# Mutations at the interface of a nanobody with LSm3

## The starting design

The starting design is a 124-residue nanobody (VHH) modelled against U6 snRNA-associated Sm-like protein LSm3 from Saccharomycetales.

Target sequence: MSTIQAEQQQDQQPLDLIRFQLDEYVLVKLRGARELKGKLQGYDSHCNMVLSDAEETIYTSNEDDDSENTSEEPIVKKTAMVFVRGDSVILISPIQ

Starting nanobody: QVQLVESGGGLVQAGGSLRLSCAASERLTGFLYHGWFRQAPGKEREFVAAISITGKSTDYADSVKGRFTISRDNNKNTISLQMNSLKPEDTAVYYCAAADDGLFRSTEEEYDHWGQGTQVTVSS

Computed backbone of the complex, before any changes:
Amino acid sequence: MSTIQAEQQQDQQPLDLIRFQLDEYVLVKLRGARELKGKLQGYDSHCNMVLSDAEETIYTSNEDDDSENTSEEPIVKKTAMVFVRGDSVILISPIQ
Amino acid sequence: QVQLVESGGGLVQAGGSLRLSCAASERLTGFLYHGWFRQAPGKEREFVAAISITGKSTDYADSVKGRFTISRDNNKNTISLQMNSLKPEDTAVYYCAAADDGLFRSTEEEYDHWGQGTQVTVSS
């Protein structure tokens, strides 16, 4: 019913995209070739976030274009809880 | 103005149960989480329990874990606190609270809206 749908969609705010990810695992890409996977516990109007059961992956950049067959293992850090400053966030996406 | 109204308080014997209810004037899904706090005479208000907007995540103070259960009913627009195995030290005024957003659910200062409170008295 299109009329009912229009009323149900009336208040789509930017934070609605983050709200539905509360209590779910999210991938957060950060500045500096870093990313976090963790359960979204909370956030505020500045997109600061708290993640629990978090895993930070820090990709060591090999800017050498002919870094041929060398696999550089990223640094992985596990943290029970982490605070993320909103100004460090490039994007947020769901994890399955 | 958001209004929260608690009900269900009263006098109960130790070992008994009570169910508190909190009616909200706005949709529950307008708030990132809800909580219950309590304040005994002469003491600071303390965290009791919180539940997320999705209902999938709950937090409890250690002193009530295993005895109290927070729940939400979006259809009735209510947050409830089931209190079992009550002890005299549970005697307090219980406050319902709601947060528009926030980072930490057990932190009183994160909550934007508060009810007037309902008295719970547990006698020996």

All structures and changes in binding are computational predictions, unconfirmed by measurement. Residues are numbered sequentially along each chain, not by an antibody scheme.

The binder's CDR3 lies against the target's strands. Gly102 forms a backbone-to-backbone hydrogen bond with target Tyr43, while Leu103 rests among target Tyr43, Asn48, Met49, Val50 and Phe83. Beside them, Asp101 meets target Asp44 and Ser45, and Phe104 covers target Val50. Arg105 forms a salt bridge with target Asp23 and a hydrogen bond to the backbone of target Gln41.

In CDR2, Ser52 and Thr54 hydrogen-bond to target Asp23, Lys56 pairs with target Glu24, and Ile53 leans on target Arg19 and Leu22. CDR1 sets Leu32 against target Leu22 and Tyr43, and Thr29 makes a backbone hydrogen bond to target Arg19. Each mutant is made from, and compared with, the best design so far, called the parent.

## Gly30Ser/Thr54Arg/Asp101Asn/Leu103Tyr

Predicted binding under these four mutations is impaired. The mutant cannot be placed reliably on the target, so its contacts are unknown. Tyrosine may be too large for the site Leu103 occupies, but its effect cannot be separated from the others. The starting design remains the parent.

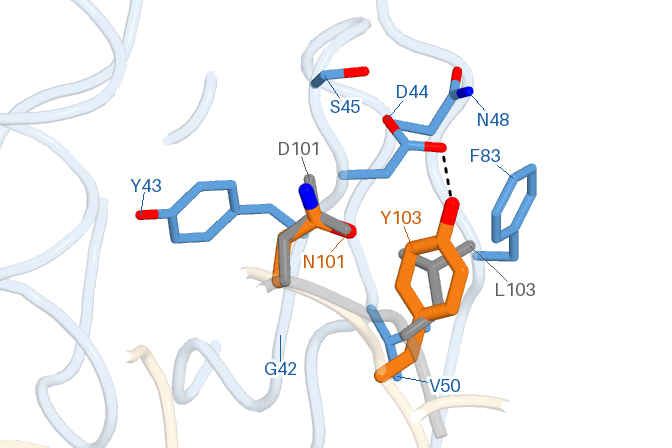
Leu103Tyr and Asp101Asn, with old side chains in gray, new ones in orange, and target residues including Tyr43, Asp44 and Val50 in blue. In every panel, a dashed line is a polar contact in that particular model; the discussion ignores those that don't recur across predictions.

## Tyr33Phe

With Tyr33Phe installed, the nanobody is expected to be a superior binder. Neither ring makes a lasting contact with the target, so direct contacts do not explain the gain. Elsewhere, binder Arg105 trades its salt bridge with target Asp23 for another hydrogen bond to target Gln41. Removing the hydroxyl may alter how the loops settle. Phe33 is carried forward.

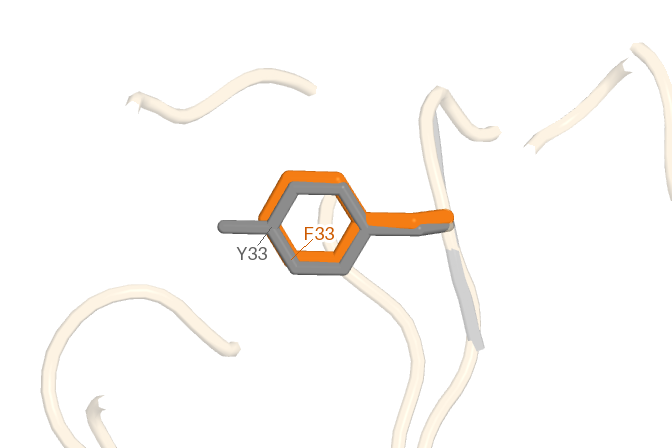
Tyr33Phe, with no target residue near enough to be drawn.

## Leu32Pro/Gly102Ala/Leu103Glu/Arg105Tyr

The computed affinity of this mutant is far lower than the parent's, and no dependable binding geometry emerges. Glutamate would bring a charge to the largely nonpolar site of Leu103, while alanine could disturb the backbone pairing of Gly102 with target Tyr43. Proline and tyrosine also replace contacting residues, so no single cause can be assigned.

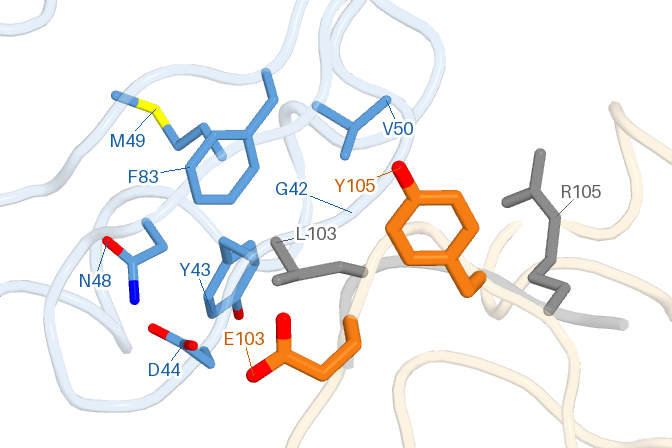
Leu103Glu and Arg105Tyr, with the mutant laid onto the parent's pose, near target Tyr43, Val50 and Phe83.

## Gly30Trp

The Gly30Trp mutant is predicted to be a worse binder than the parent. Glycine only grazes target Arg19, whereas tryptophan makes a backbone hydrogen bond to it, and binder Ser57 gains a bond to target Asp23. These added contacts do not account for the loss. A bulky ring may simply be awkward at this point in CDR1.

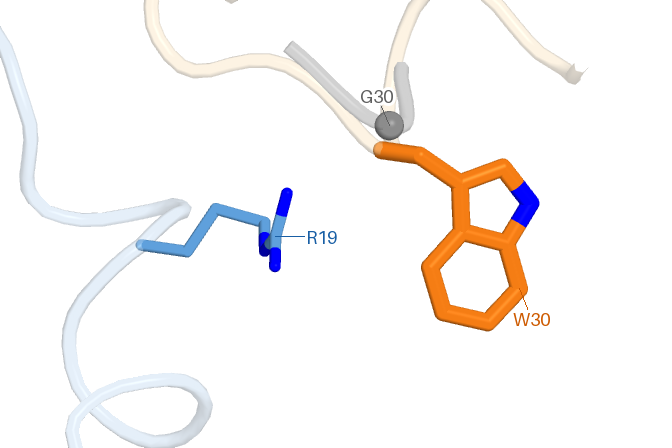
Gly30Trp beside target Arg19.

## Arg105Tyr

The Arg105Tyr mutation severely compromises modelled affinity. Tyrosine keeps the hydrogen bond to the backbone of target Gln41 but loses the one to its side chain, and a new bond from binder Ser57 to target Asp23 does not compensate. The likely inference is that this site needs arginine's charged guanidinium group, which can engage several partners at once beside an acidic patch.

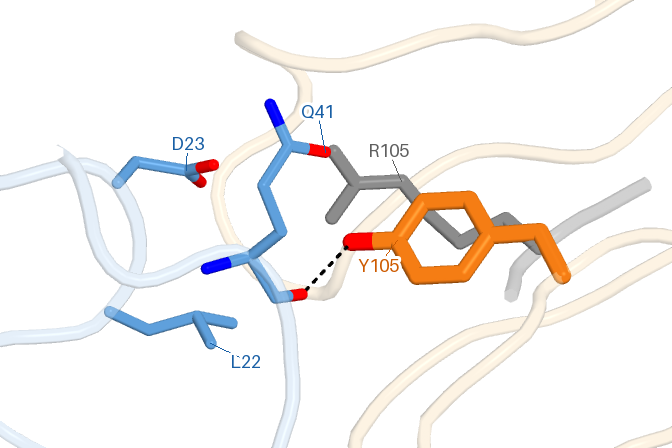
Arg105Tyr with target Leu22, Asp23 and Gln41.

## Ser52Gly/Thr54Ile/Gly102Asp/Leu103Gly

The predicted outcome of this combination is a large loss of binding. No reliable complex is obtained. The mutations remove two hydroxyls that bonded to target Asp23, strip away the leucine that covered the target's strands, and add a charged side chain where the backbones pair. Any of these could contribute.

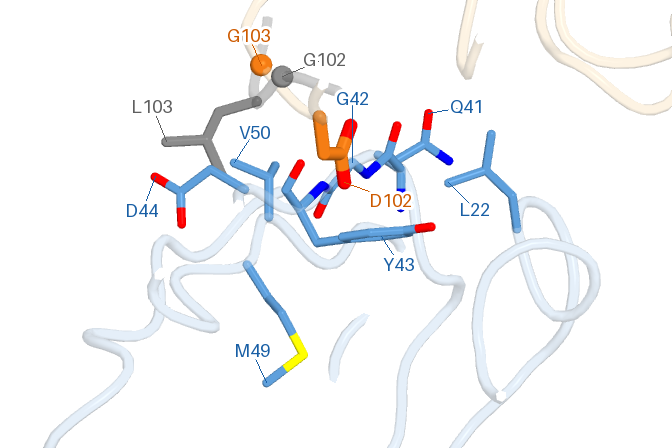
Leu103Gly and Gly102Asp, with the mutant superimposed on the parent's pose, near target Gly42, Tyr43 and Val50.

## Ile53Leu/Thr54Ser/Asp101Gly/Leu103Val

Computed binding under these mutations is greatly impaired, and the mutant's position on the target is uncertain. Three changes look conservative, yet valine has less reach than Leu103, and leucine branches differently from Ile53, which in the parent touches target Arg19, Phe20 and Leu22. Glycine also removes the Asp101 side chain from beside target Asp44 and Ser45. Shape may matter here as much as chemical class.

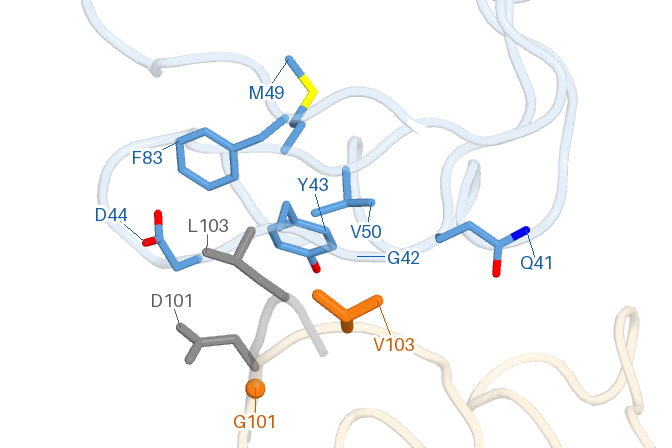
Leu103Val and Asp101Gly near target Tyr43, Asp44, Val50 and Phe83.

## Ser52Asn/Ile53Phe/Asp101Tyr/Arg105Thr

With this set installed, the nanobody is expected to be a far inferior binder. The model offers no trustworthy arrangement from which to read contacts. Threonine lacks the length and charge of Arg105, a plausible cause given Arg105Tyr, although the larger residues at binder positions 52, 53 and 101 may also interfere.

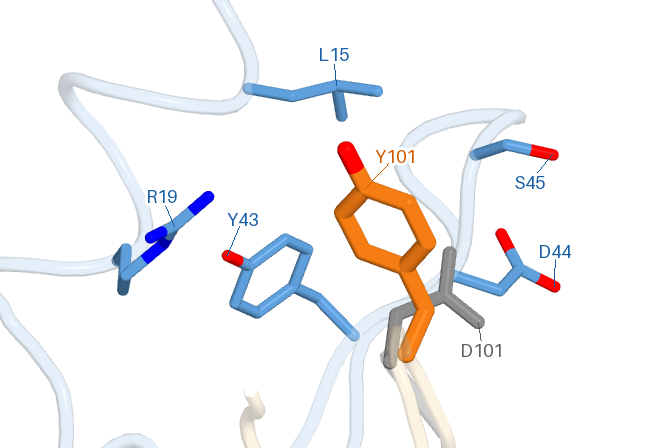
Asp101Tyr with target Leu15, Arg19, Tyr43, Asp44 and Ser45.

## Thr29Arg/Gly30Leu

The predicted affinity of Thr29Arg/Gly30Leu is lower than the parent's. Arg29 keeps the backbone hydrogen bond to target Arg19 but loses threonine's packing against target Phe20, and Leu30 only brushes target Arg19. Binder Arg105 regains its salt bridge with target Asp23 without rescuing the mutant. A positive charge near the target's arginine may be unfavorable, as may bulk at position 30.

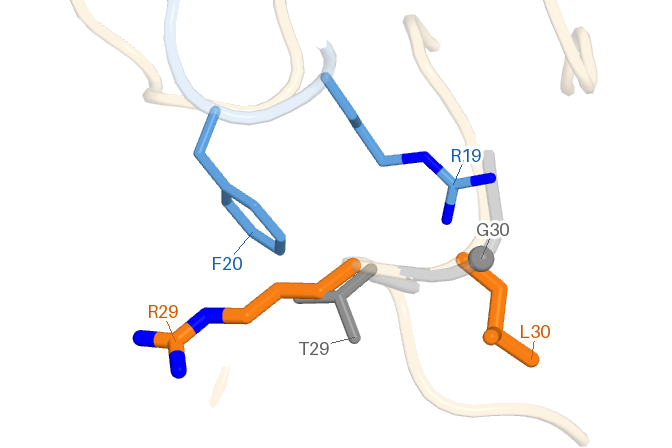
Thr29Arg and Gly30Leu beside target Arg19 and Phe20.

## Gly30Arg/Leu32Ile/Ser57Tyr/Phe104Tyr

This mutant is modelled as a worse binder than the parent. Ile32 retains target Tyr43 but loses target Leu22, and Arg30 finds no stable partner. Tyr57 gains packing against target Asp23 and Lys39, with a hydrogen bond to the latter, while Tyr104 still covers target Val50. Poorer packing at position 32 or bulk at position 30 may outweigh the additions.

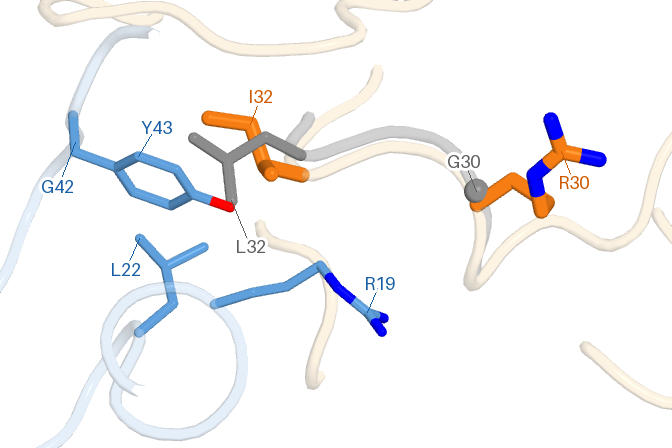
Leu32Ile and Gly30Arg with target Arg19, Leu22 and Tyr43.

## Gly30Asn/Thr54Arg

The Gly30Asn/Thr54Arg pair boosts predicted affinity. Arg54 gives up threonine's hydrogen bond to target Asp23, but lies against target Phe20, bonds to its backbone and forms a salt bridge with target Glu24. Target Asp23 instead gains a hydrogen bond from binder Ser57 and a salt bridge from binder Arg105, and binder Leu32 now also touches target Arg19.

Asn30 remains peripheral, so the contacts point to a long cation suiting this acidic patch, though neither mutation is tested alone. The earlier loss in a mutant containing Thr54Arg therefore probably arose from its companions. Both mutations are carried forward.

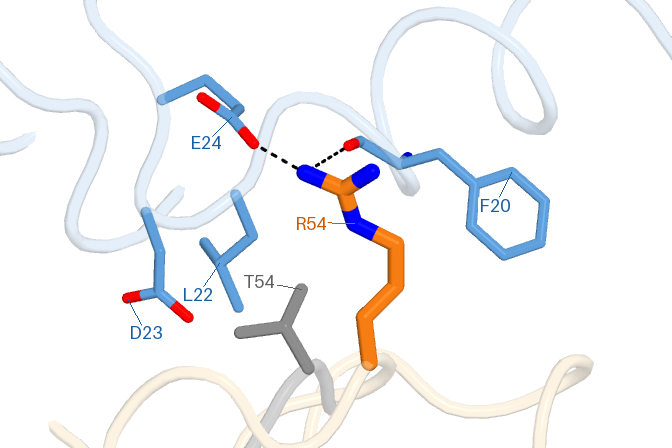
Thr54Arg with target Phe20, Leu22, Asp23 and Glu24.

## Thr29Arg/Phe31Ile/Leu32Phe/Asp101Glu

The computed outcome of these mutations is a large loss of binding. The larger Phe32 and Glu101 both reach target Leu15, but Arg29 loses its predecessor's hold on target Arg19 and Phe20, and Ile31 stays marginal. Unmutated binder Ile53 also loses its packing against target Arg19, Phe20 and Leu22. The added bulk may lever neighboring residues away from the target's helix.

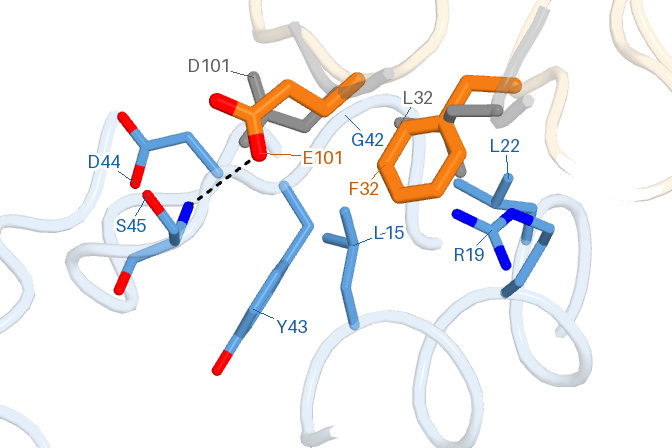
Leu32Phe and Asp101Glu near target Leu15, Leu22, Tyr43 and Asp44.

## Leu32Gly/Arg54His/Lys56Glu/Phe104Tyr

Predicted binding under this combination is severely impaired, and no credible docking is found. Arg54 and Lys56 both paired with target Glu24, so their replacement removes favorable charges and introduces a potentially repulsive one. Glycine also removes the Leu32 side chain from target Arg19, Leu22 and Tyr43. The individual contributions remain unresolved.

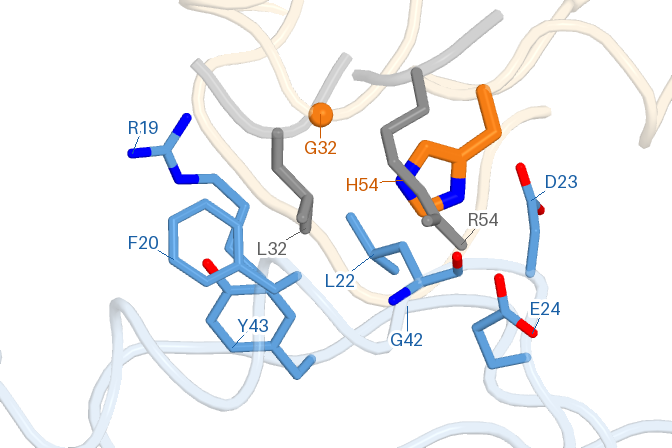
Arg54His and Leu32Gly near target Phe20, Leu22, Glu24 and Tyr43.

## Asn30Tyr

With Asn30Tyr installed, the nanobody is expected to be an inferior binder. Both residues merely skim target Arg19, so the contacts offer no explanation. Together with Gly30Trp, the result suggests that large aromatic side chains are poorly accommodated here.

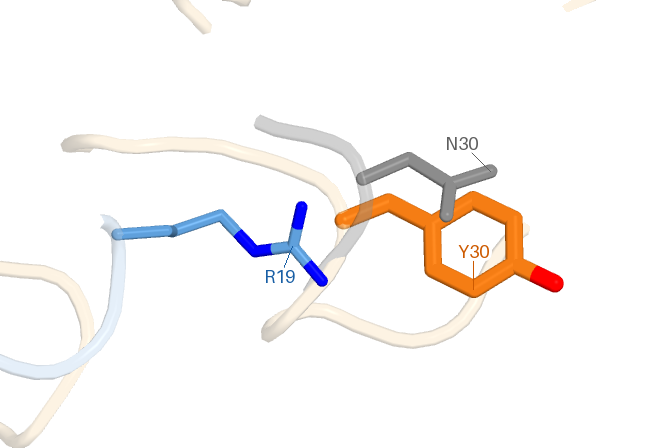
Asn30Tyr beside target Arg19.

## Asn30Gly/Phe31Ile/Ser57Gly/Arg105Lys

This mutant's modelled affinity is far below the parent's. Lys105 hydrogen-bonds to target Gln41 but lacks arginine's bond to that residue's backbone and its salt bridge with target Asp23. Gly30 and Gly57 make backbone bonds to target Arg19 and Asp23, respectively, yet binder Thr29, Leu32 and Ile53 each lose some packing against the target's helix. Charge alone may be insufficient at position 105, although the other mutations could share responsibility.

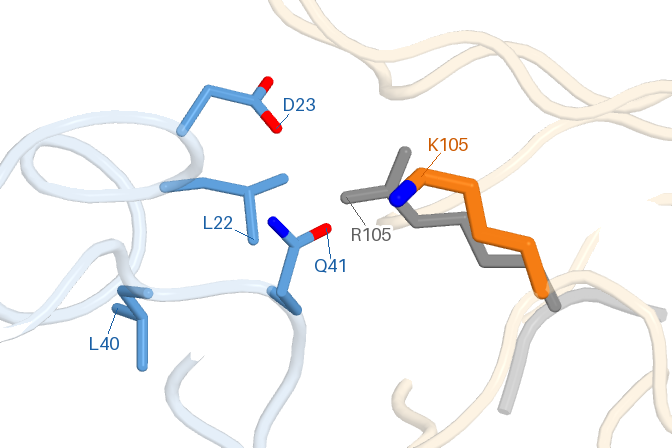
Arg105Lys with target Leu22, Asp23, Leu40 and Gln41.

## Arg54Ser/Lys56Arg/Arg105Phe/Glu108Asp

This mutant is predicted to be a much worse binder than the parent. Phe105 scarcely reaches target Gln41 and cannot reproduce arginine's polar interactions. Ser54 bonds to target Asp23 but relinquishes target Phe20 and Glu24. Arg56 preserves the salt bridge with target Glu24, and position 108 has no persistent contact in either form, leaving the two lost arginines as the likeliest causes.

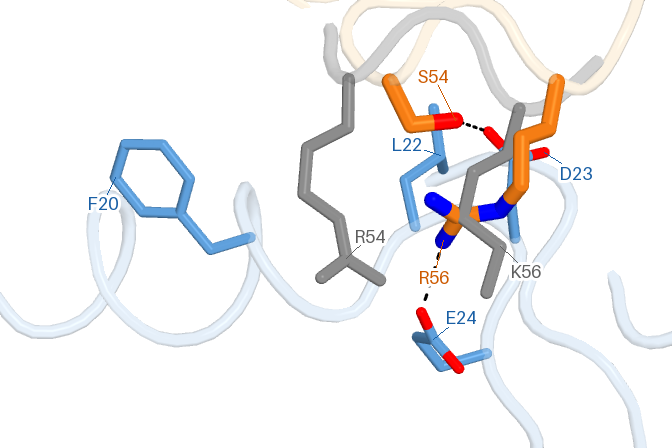
Arg54Ser and Lys56Arg with target Phe20, Asp23 and Glu24.

## Thr29Asp/Ile53Trp/Asp100Glu/Phe104Tyr

These four mutations raise computed affinity. Asp29 keeps the backbone hydrogen bond to target Arg19 but not the packing against target Phe20. Trp53 rests on both those residues, ceding target Leu22 to binder Phe33. Glu100, like the aspartate it replaces, has no regular target partner, and Tyr104 stays on target Val50.

Binder Lys56 gains hydrogen bonds to the backbones of target Phe20 and Leu22, while Arg54 loses its salt bridge with target Glu24 and Asp101 its contact with target Tyr43. A broad indole against the helix and a negative charge near target Arg19 may both help, but neither is isolated. All four mutations are kept.

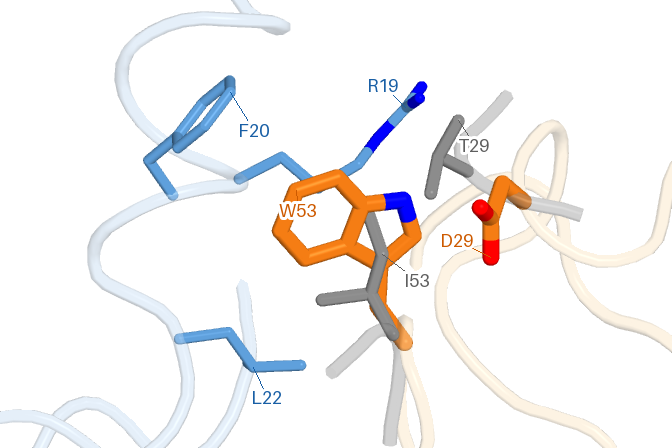
Ile53Trp and Thr29Asp with target Arg19, Phe20 and Leu22.

## Thr29Asp/Gly30Asn/Tyr33Phe/Ile53Trp/Thr54Arg/Asp100Glu/Phe104Tyr

The best design overall carries these seven mutations. It is predicted to bind far better than the starting nanobody, and its interface is modelled with confidence.

Final nanobody: QVQLVESGGGLVQAGGSLRLSCAASERLDNFLFHGWFRQAPGKEREFVAAISWRGKSTDYADSVKGRFTISRDNNKNTISLQMNSLKPEDTAVYYCAAAEDGLYRSTEEEYDHWGQGTQVTVSS

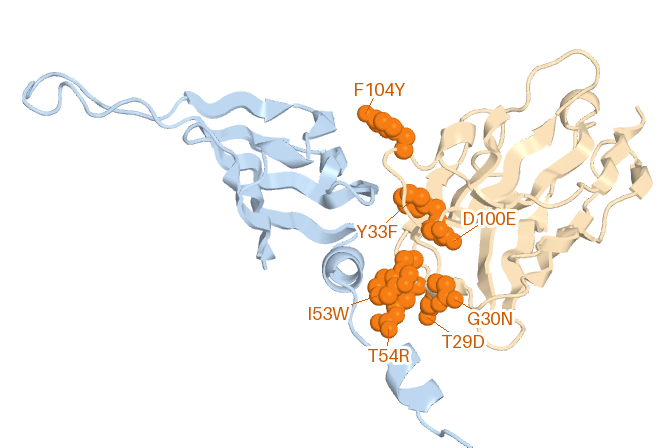
The final complex, with the target in pale blue, the binder in pale orange and side chains that differ from the start as orange spheres.

## What LSm3 asks of a binder

The predictions favor a CDR3 that keeps Asp101 beside target Asp44 and Ser45, Gly102 paired with target Tyr43, and Leu103 on the largely nonpolar strand surface. Every mutant replacing Leu103 lacks a reliable pose, although each carries other changes. The evidence for Arg105, between target Asp23 and Gln41, is more direct, since its replacement by tyrosine is very costly alone. Position 104 accepts phenylalanine or tyrosine over target Val50.

Around target Asp23 and Glu24, the models favor hydrogen-bond donors and positive charges, supplied by Ser52, Ser57 and Lys56. Arg54 accompanies a gain, though its salt bridge does not persist. Target Arg19, Phe20 and Leu22 suit nonpolar and aromatic cover from Leu32, Phe33 and Trp53, with a backbone bond from position 29.

The predictions argue against large side chains at binder position 30 and, less certainly, against arginine at 29, an acid at 56 or a reshaped side chain at 32. They favor preserving the established fit over simply adding contacts, since several mutants gain interactions and still lose predicted affinity.